Mutations in a minibinder against a methylated-DNA--[protein]-cysteine S-methyltransferase

The target was methylated-DNA--[protein]-cysteine S-methyltransferase from Candidatus Nanopusillus sp., possibly one domain of it.

Target sequence: MVNLFNYKFSMAFLLNNKKVLAYAIHYTSKLVKKHLQKIQKFHDLRGKIVFSYKLEAAFEKIIGGCIFGNNLPNISLKYYKYKEVYIYLLSLKRGQVITYTDLAKRTGYMTREVIQSLKHNPFLIIIPCHRVIRKDGDISGYTPLGKEFKRKLLQVEGYKDGR

Starting binder: SSSLEELLELAIELARDFRRSSSSSSSEYESDDEDTEAIMAIIQFLLGSEMEEEIEAMARSGMSAEEILRILERIERRVRSGESSR

Modelled complex:
């Protein structure tokens, strides 16, 4: 179990050759496995899906360091479809947001491609897809954890709207 | 900043936590190999873009979790003293 903002989550990990190629976070182990399978299929990744309490404990600390301590690991993005979307998102700082349309413009992808890349984020929270909002200021949804978790995450990062 | 020093410190902390967790469970059931695989996965995640050759060498050599931790601690000391790369 992973604890973030009093939410309790399950994690699953896609491992290949001693590398974490992706993880998923969700409210139950069944849902997290299903979501990680979607991520694996979308990016055409080879690997084994595992559950590990030790990896969960480690990644709780890594993710917490991203949220509260500004500790951002230098992850390799070479494996992922639409990697330019993830590269751009990693350049955003806490409290900064971008619109779906502007992200599409900056990366050279269509908005629907950007949305697909966000829905299949291989390292949720670490790659900050929660920082993508609608042009009218509506924070929109957040795959797979939901809009309310996204609101909390943006609030903790110092984004002052969405009320 | 997420400097090499900060990422090394985090990797060492997490590797030490793995060792503590392993000693609290029973000893024999492939836990050392499983621990080594998990520790290598974490090291690769945190440091892979910075230290790819070192990580690959550790993976090929069949090091134990303890040996990996000692190497990381040695590298951290060199980075802290202002010696980048060996």
């Amino acid at each position: 179990m992973v604890n973030l903002f009093n939410y309790k989550f399950s994690m699953a990990f896609l491992l290949n050759n001693k590398k974490v190629l992706a993880y998923a976070i969700h409210y139950t182990s069944k849902l997290v496995k299903k979501h990680l399978q979607k991520i694996q299929k979308f990016h055409d990744l080879r690997g084994k899906i595992v559950f590990s309490y030790k990896l969960e404990a480690a990644f709780e600390k890594i993710i917490g360091g991203c949220i509260f301590g500004n500790n951002l690991p230098n992850i390799s993005l070479k494996y992922y479809k639409y990697k330019e979307v993830y590269i751009y998102l990693l350049s955003l700082k806490r409290g900064q947001v971008i619109t779906y349309t502007d992200l599409a413009k900056r990366t050279g992808y269509m908005t629907r491609e950007v949305i697909q890349s966000l829905k299949h984020n291989p390292f949720l929270i670490i790659i900050p897809c929660h920082r993508v909002i609608r042009k009218d200021g509506d924070i929109s949804g957040y795959t797979p954890l939901g809009k309310e978790f996204k609101r909390k995450l943006l609030q903790v990062e110092g984004y002052k709207d969405g009320r | 900043s997420s400097s090499l020093e900060e990422l090394l410190e985090l990797a060492i902390e997490l590797a030490r936590d793995f060792r503590r967790s392993s000693s609290s469970s029973s000893s024999e059931y492939e836990s050392d190999d499983e621990d080594t695989e998990a520790i290598m996965a974490i090291i690769q995640f945190l440091l892979g873009s910075e230290m790819e050759e070192e990580i690959e060498a550790m993976a090929r050599s069949g090091m134990s979790a303890e040996e990996i931790l000692r190497i990381l601690e040695r590298i951290e000391r060199r980075v802290r003293s202002g010696e980048s790369s060996r």

All structures and changes in binding described here came from prediction, not from measurement.

1. The first round combined the binder mutations L7N and Q44N, and the predicted effect was neutral. In helix 1, L7 had rested against target P73, whereas N7 hydrogen-bonded to the backbone of target L72. In helix 2, N44 kept the contact with target K19 and added a hydrogen bond to the K18 backbone. Binder L10 reached target I62, but binder S2 lost its bonds to the target backbone at N70 and L72. Gains and losses may have cancelled, and the starting design remained the baseline.

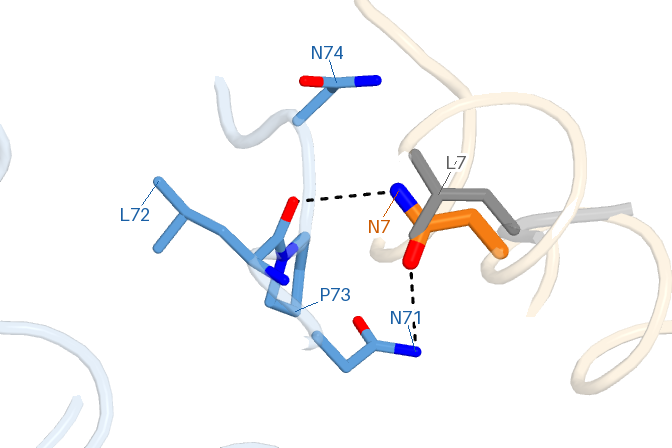
L7N beside target L72 and P73, with the old side chain in gray, the new one in orange and target residues in blue. The close-ups each come from a single predicted structure, whose polar contacts are dashed; the text counts only contacts that most of the models share.

2. L7I with F18Y was disfavored by the calculation. I7 gave up target P73 and only grazed L72. F18, in helix 1, had lain against K54, L55 and A58 of a target helix, but Y18 kept only K54, and the salt bridge from binder D35 to that lysine disappeared. The added hydroxyl may have suited this largely nonpolar patch poorly, although either mutation could have been responsible.

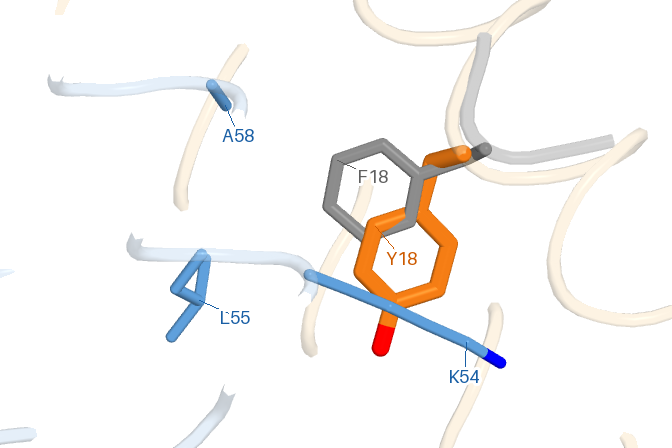
F18Y near target K54, L55 and A58.

3. For E6R, M40I and E50R, the predicted effect was positive. R6, like the glutamate before it, only skimmed the target loop around N71. I40 preserved the packing on target K18, and R50 lay against target N74 where E50 had made a hydrogen bond. Binder L10 and A41 gained contacts with target I62 and K19, respectively, while S2 lost its backbone bonds. Closer nonpolar packing may have helped, but no mutation could be credited alone. This design became the baseline.

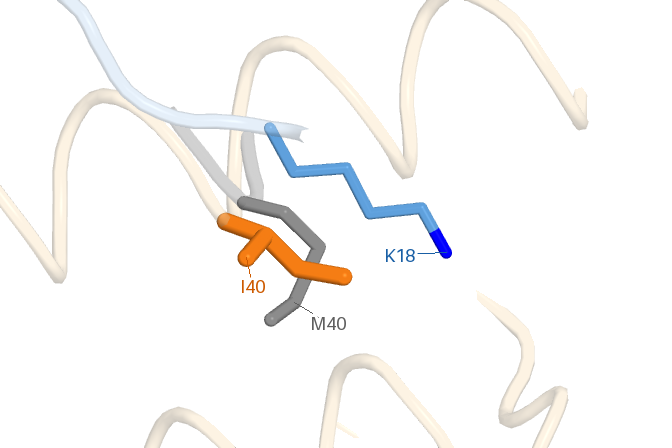
M40I next to target K18.

4. The calculation disfavored L7V, L10Y and E37R. V7 had no lasting target contact, whereas leucine had covered L72 and P73. Y10 left target I62 to hydrogen-bond with N71, and R37 moved from target K18 to L15 and L55. The binder shifted and formed some new contacts, but its L14 came away from target A58 and I62, and its E13 lost a salt bridge to K61. The new contacts apparently did not repay the loss of helix 1 packing.

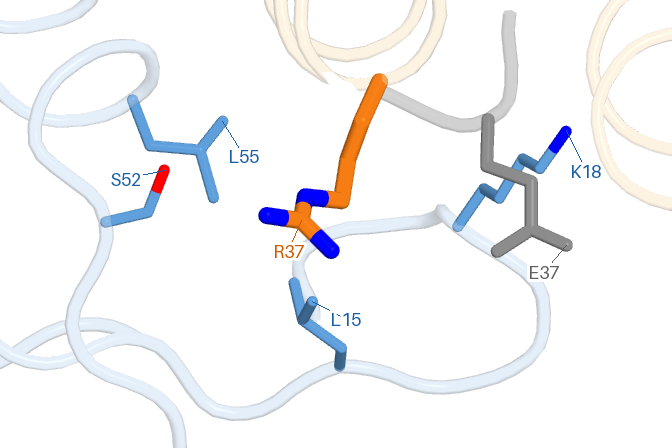
E37R among target L15, K18 and L55.

5. F18Y, L47F and E52D together had a negative predicted effect. Y18 again held target K54 without L55. Position 47 stayed at the fringe of target N74, and D52 retained the salt bridge that E52 had made with target K78. The lost L55 contact was the clearest change and echoed round 2, suggesting a preference for phenylalanine at 18, though tyrosine was never tested alone.

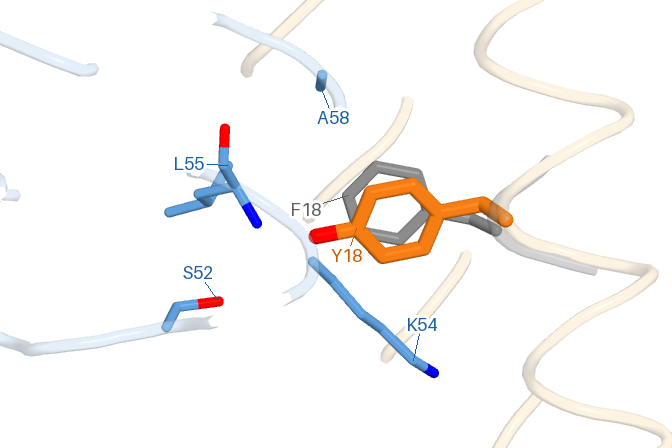
F18Y alongside target K54, L55 and A58.

6. E13H, Q44V and A59D were disfavored by the calculation. H13, lacking glutamate's negative charge, lost the salt bridge to target K61, and the short V44 scarcely reached K19. D59 formed a salt bridge with target K18, where alanine had offered a backbone hydrogen bond, and binder E52 paired with K19. However, binder A41 lost its backbone bond to K18. Adding charge pairs was therefore no guarantee of improvement.

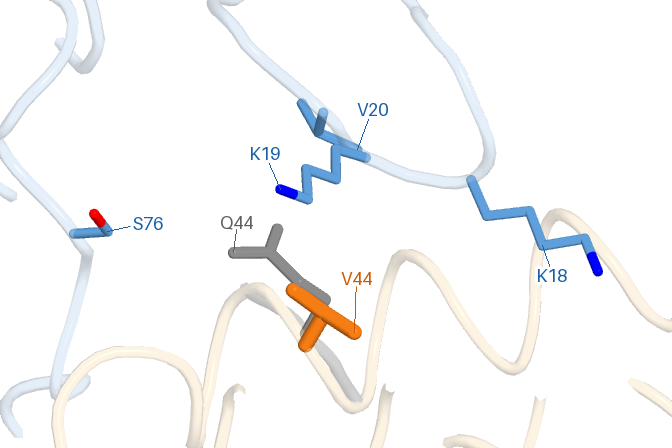
Q44V near target K18 and K19.

7. The predicted effect of L7S, G48R and S49L was strongly negative. No reliable binding arrangement emerged, so only the old contacts offered clues. L7 had covered target L72 and P73, G48 had sat at the edge of N74, and S49 had hydrogen-bonded to the N74 backbone. Leucine cannot replace a serine hydroxyl, and larger side chains at 48 and 49 may have crowded this loop.

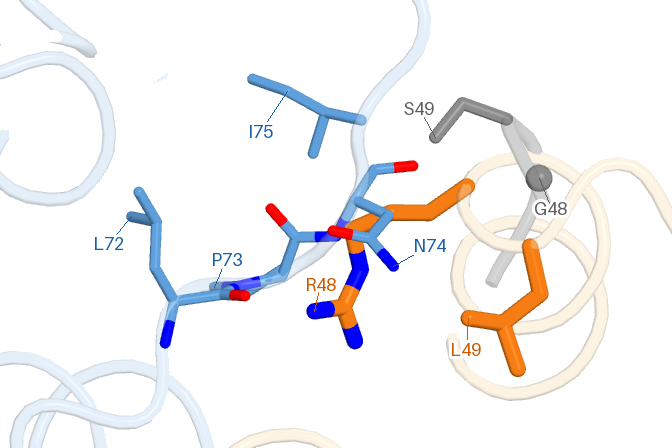
S49L and G48R by target P73, N74 and I75, with the variant superimposed on the earlier design's pose.

8. I40T, Q44M and L46S were heavily disfavored, and the binder could not be placed with confidence. I40 and Q44 had leaned on target K18 and K19. L46 had packed against target I62 and P73 while its backbone bonded to N74. A small, polar serine would leave that hydrophobic surface uncovered, a plausible but unisolated cause.

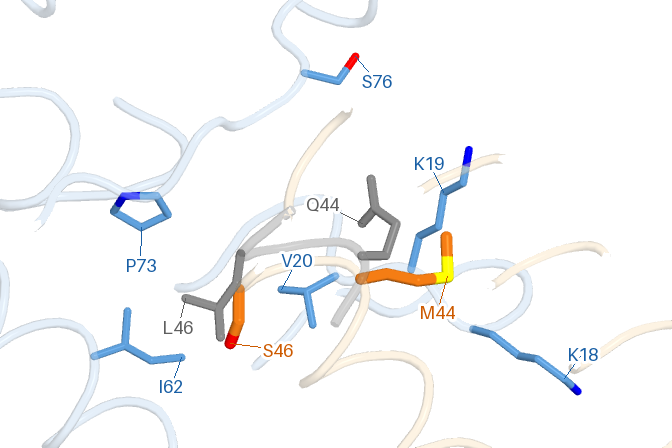
Q44M and L46S with target K18, K19, I62 and P73.

9. With L14M, D35E and L46D, the predicted effect was again sharply negative, and the complex was uncertain. L14 had fitted against target A58, K61 and I62, and D35 had paired with K54. Those positions kept their general chemistry, whereas D46 introduced a charge where leucine had met I62 and P73. Together with round 8, this suggested that position 46 needed a hydrophobic side chain.

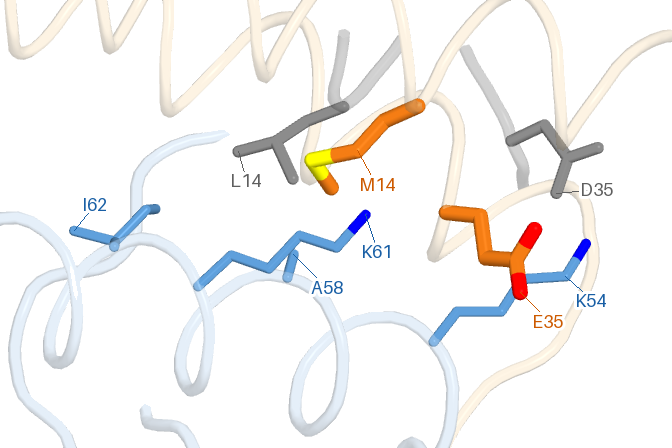
L14M and D35E near target K54, A58, K61 and I62, with the variant overlaid on the earlier design's pose.

10. The calculation disfavored L14V, S22W and Q44N. The shorter V14 reached target A58 but neither K61 nor I62, and W22 lost serine's hydrogen bond to target K54. N44 made the same contacts as in the neutral first round, so the losses at 14 and 22 seemed the likelier causes.

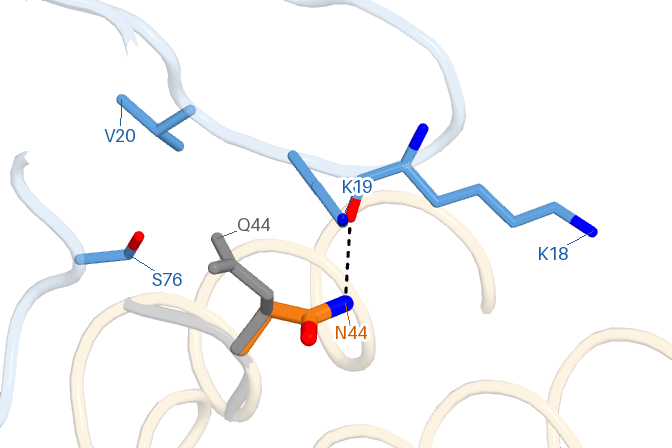
Q44N beside target K18 and K19.

11. R6L, S22T and E52Q gave a negative predicted effect. T22 preserved the hydrogen bond to target K54, while L6 lost an already faint contact. The uncharged Q52 could not sustain the salt bridge to target K78. Binder S49 gained a bond to target N74, but A41 and L46 lost their backbone bonds to K18 and N74, respectively. Removing the charge pair may have loosened helix 2.

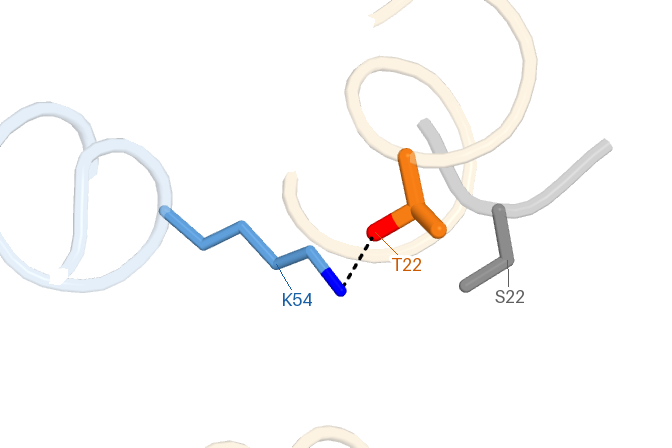
S22T next to target K54.

12. S22L, I42L and L47N were strongly disfavored by the calculation, which found no dependable placement. S22 had hydrogen-bonded to target K54, I42 had rested on L55 and A58, and L47 had only brushed N74. Leucine at 22 removed a hydroxyl, and at 42 it altered the branching of a packed side chain. These contacts did not readily explain so large an effect.

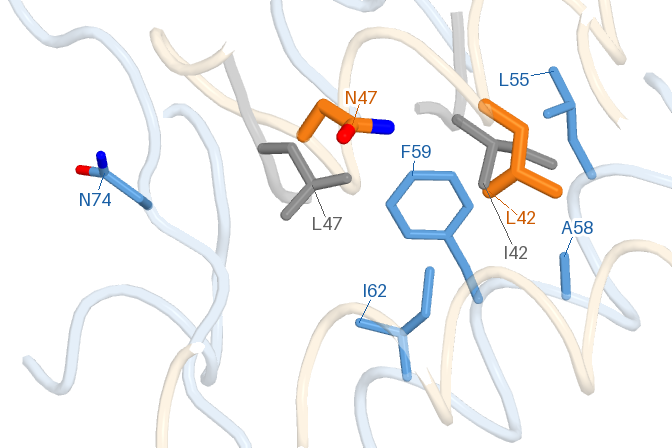
I42L and L47N with target L55, A58 and N74.

13. For S3R and R50V, the predicted effect was positive. S3, near the start of helix 1, had hardly reached target N71. The long R3 packed on target L72 and hydrogen-bonded to N74 and to the backbone of L72 and P73. V50 kept the contact with N74. Arginine's hydrogen-bond donors suit exposed backbone carbonyls and probably contributed, although its effect was not separated from that of V50. Both mutations entered the baseline.

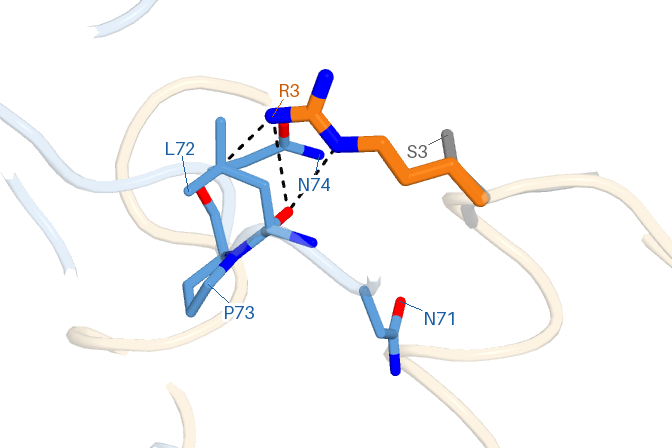
S3R beside target L72, P73 and N74.

14. E37D, Q44H and L47F were favored by the calculation. The shorter D37 added a salt bridge to its packing on target K18. H44 still lay against K19, and F47 remained peripheral. Binder E52 gained packing on target K78 and a hydrogen bond to Y79, and binder E56 paired with K19, although R3 lost its bond to target P73 and I42 left A58. Better placement of acids against lysines was a plausible explanation. All three mutations were carried into the baseline.

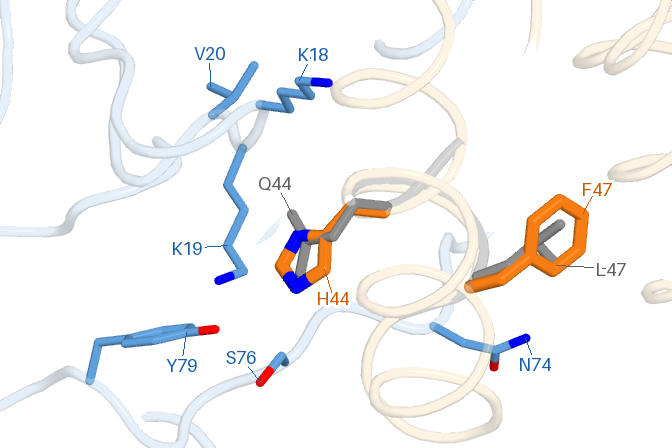
Q44H and L47F near target K19 and N74.

15. R6S with A41W had a large negative predicted effect. Position 6 remained marginal. A41 had sat against target K19 with its backbone bonded to K18. W41 spread across target L15, K18, K19, V20 and L55, but that backbone bond was lost. Binder F18 also left target L55, and E52 lost its packing on K78 and its bond to Y79. Despite added contacts, the bulky ring probably disturbed a close fit.

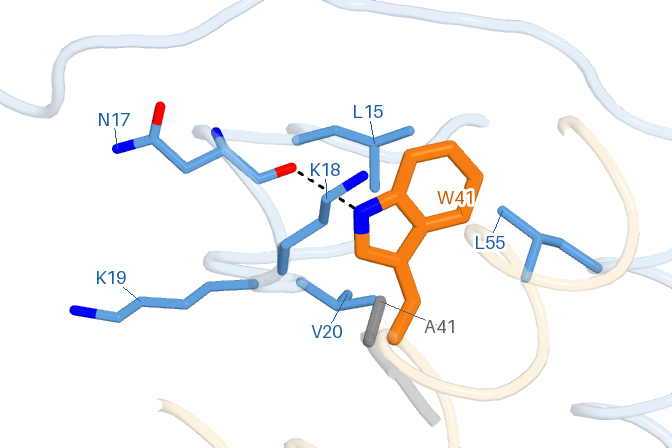
A41W among target L15, K18, K19, V20 and L55.

The best design was that of round 14, carrying S3R, E6R, E37D, M40I, Q44H, L47F and E50V relative to the start. The calculation strongly favored it over the starting binder and modelled its interface with confidence.

Final binder: SSRLERLLELAIELARDFRRSSSSSSSEYESDDEDTDAIIAIIHFLFGSVMEEEIEAMARSGMSAEEILRILERIERRVRSGESSR

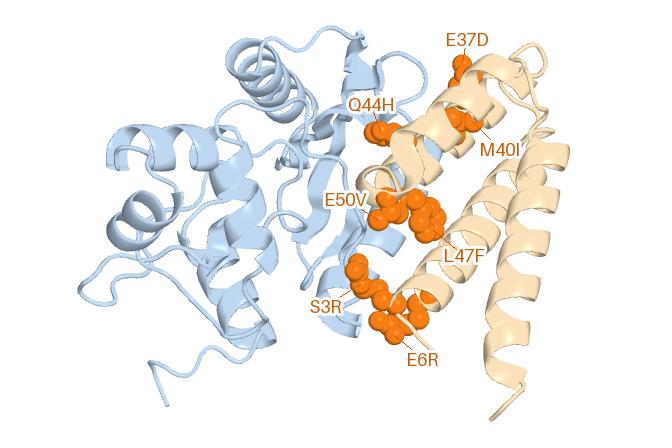
The final complex, with the target in pale blue, the binder in pale orange and side chains differing from the start as orange spheres.

Overall, the predictions favored a hydrophobic center, with binder L10, L14 and L46 on target I62, L7 on P73, and F18 and I42 on L55. Binder F45, never mutated, lay among target Y23, F59, I62, P73, I75, F123 and I126. Around this center, they favored acids facing target lysines: E13 and D17 at K61, D35 at K54, D37 at K18, E52 at K78 and E56 at K19. Binder R3 supplied hydrogen bonds to the target loop at L72 and N74, and the small A41, G48 and S49 lay close enough to bond backbone to backbone with the target. With the caution that mutations were always tested in groups, the predictions argued against polar residues at 46, tyrosine at 18, valine at 7 or 14, loss of the acids at 13 and 52, and bulk at 22, 41, 48 or 49.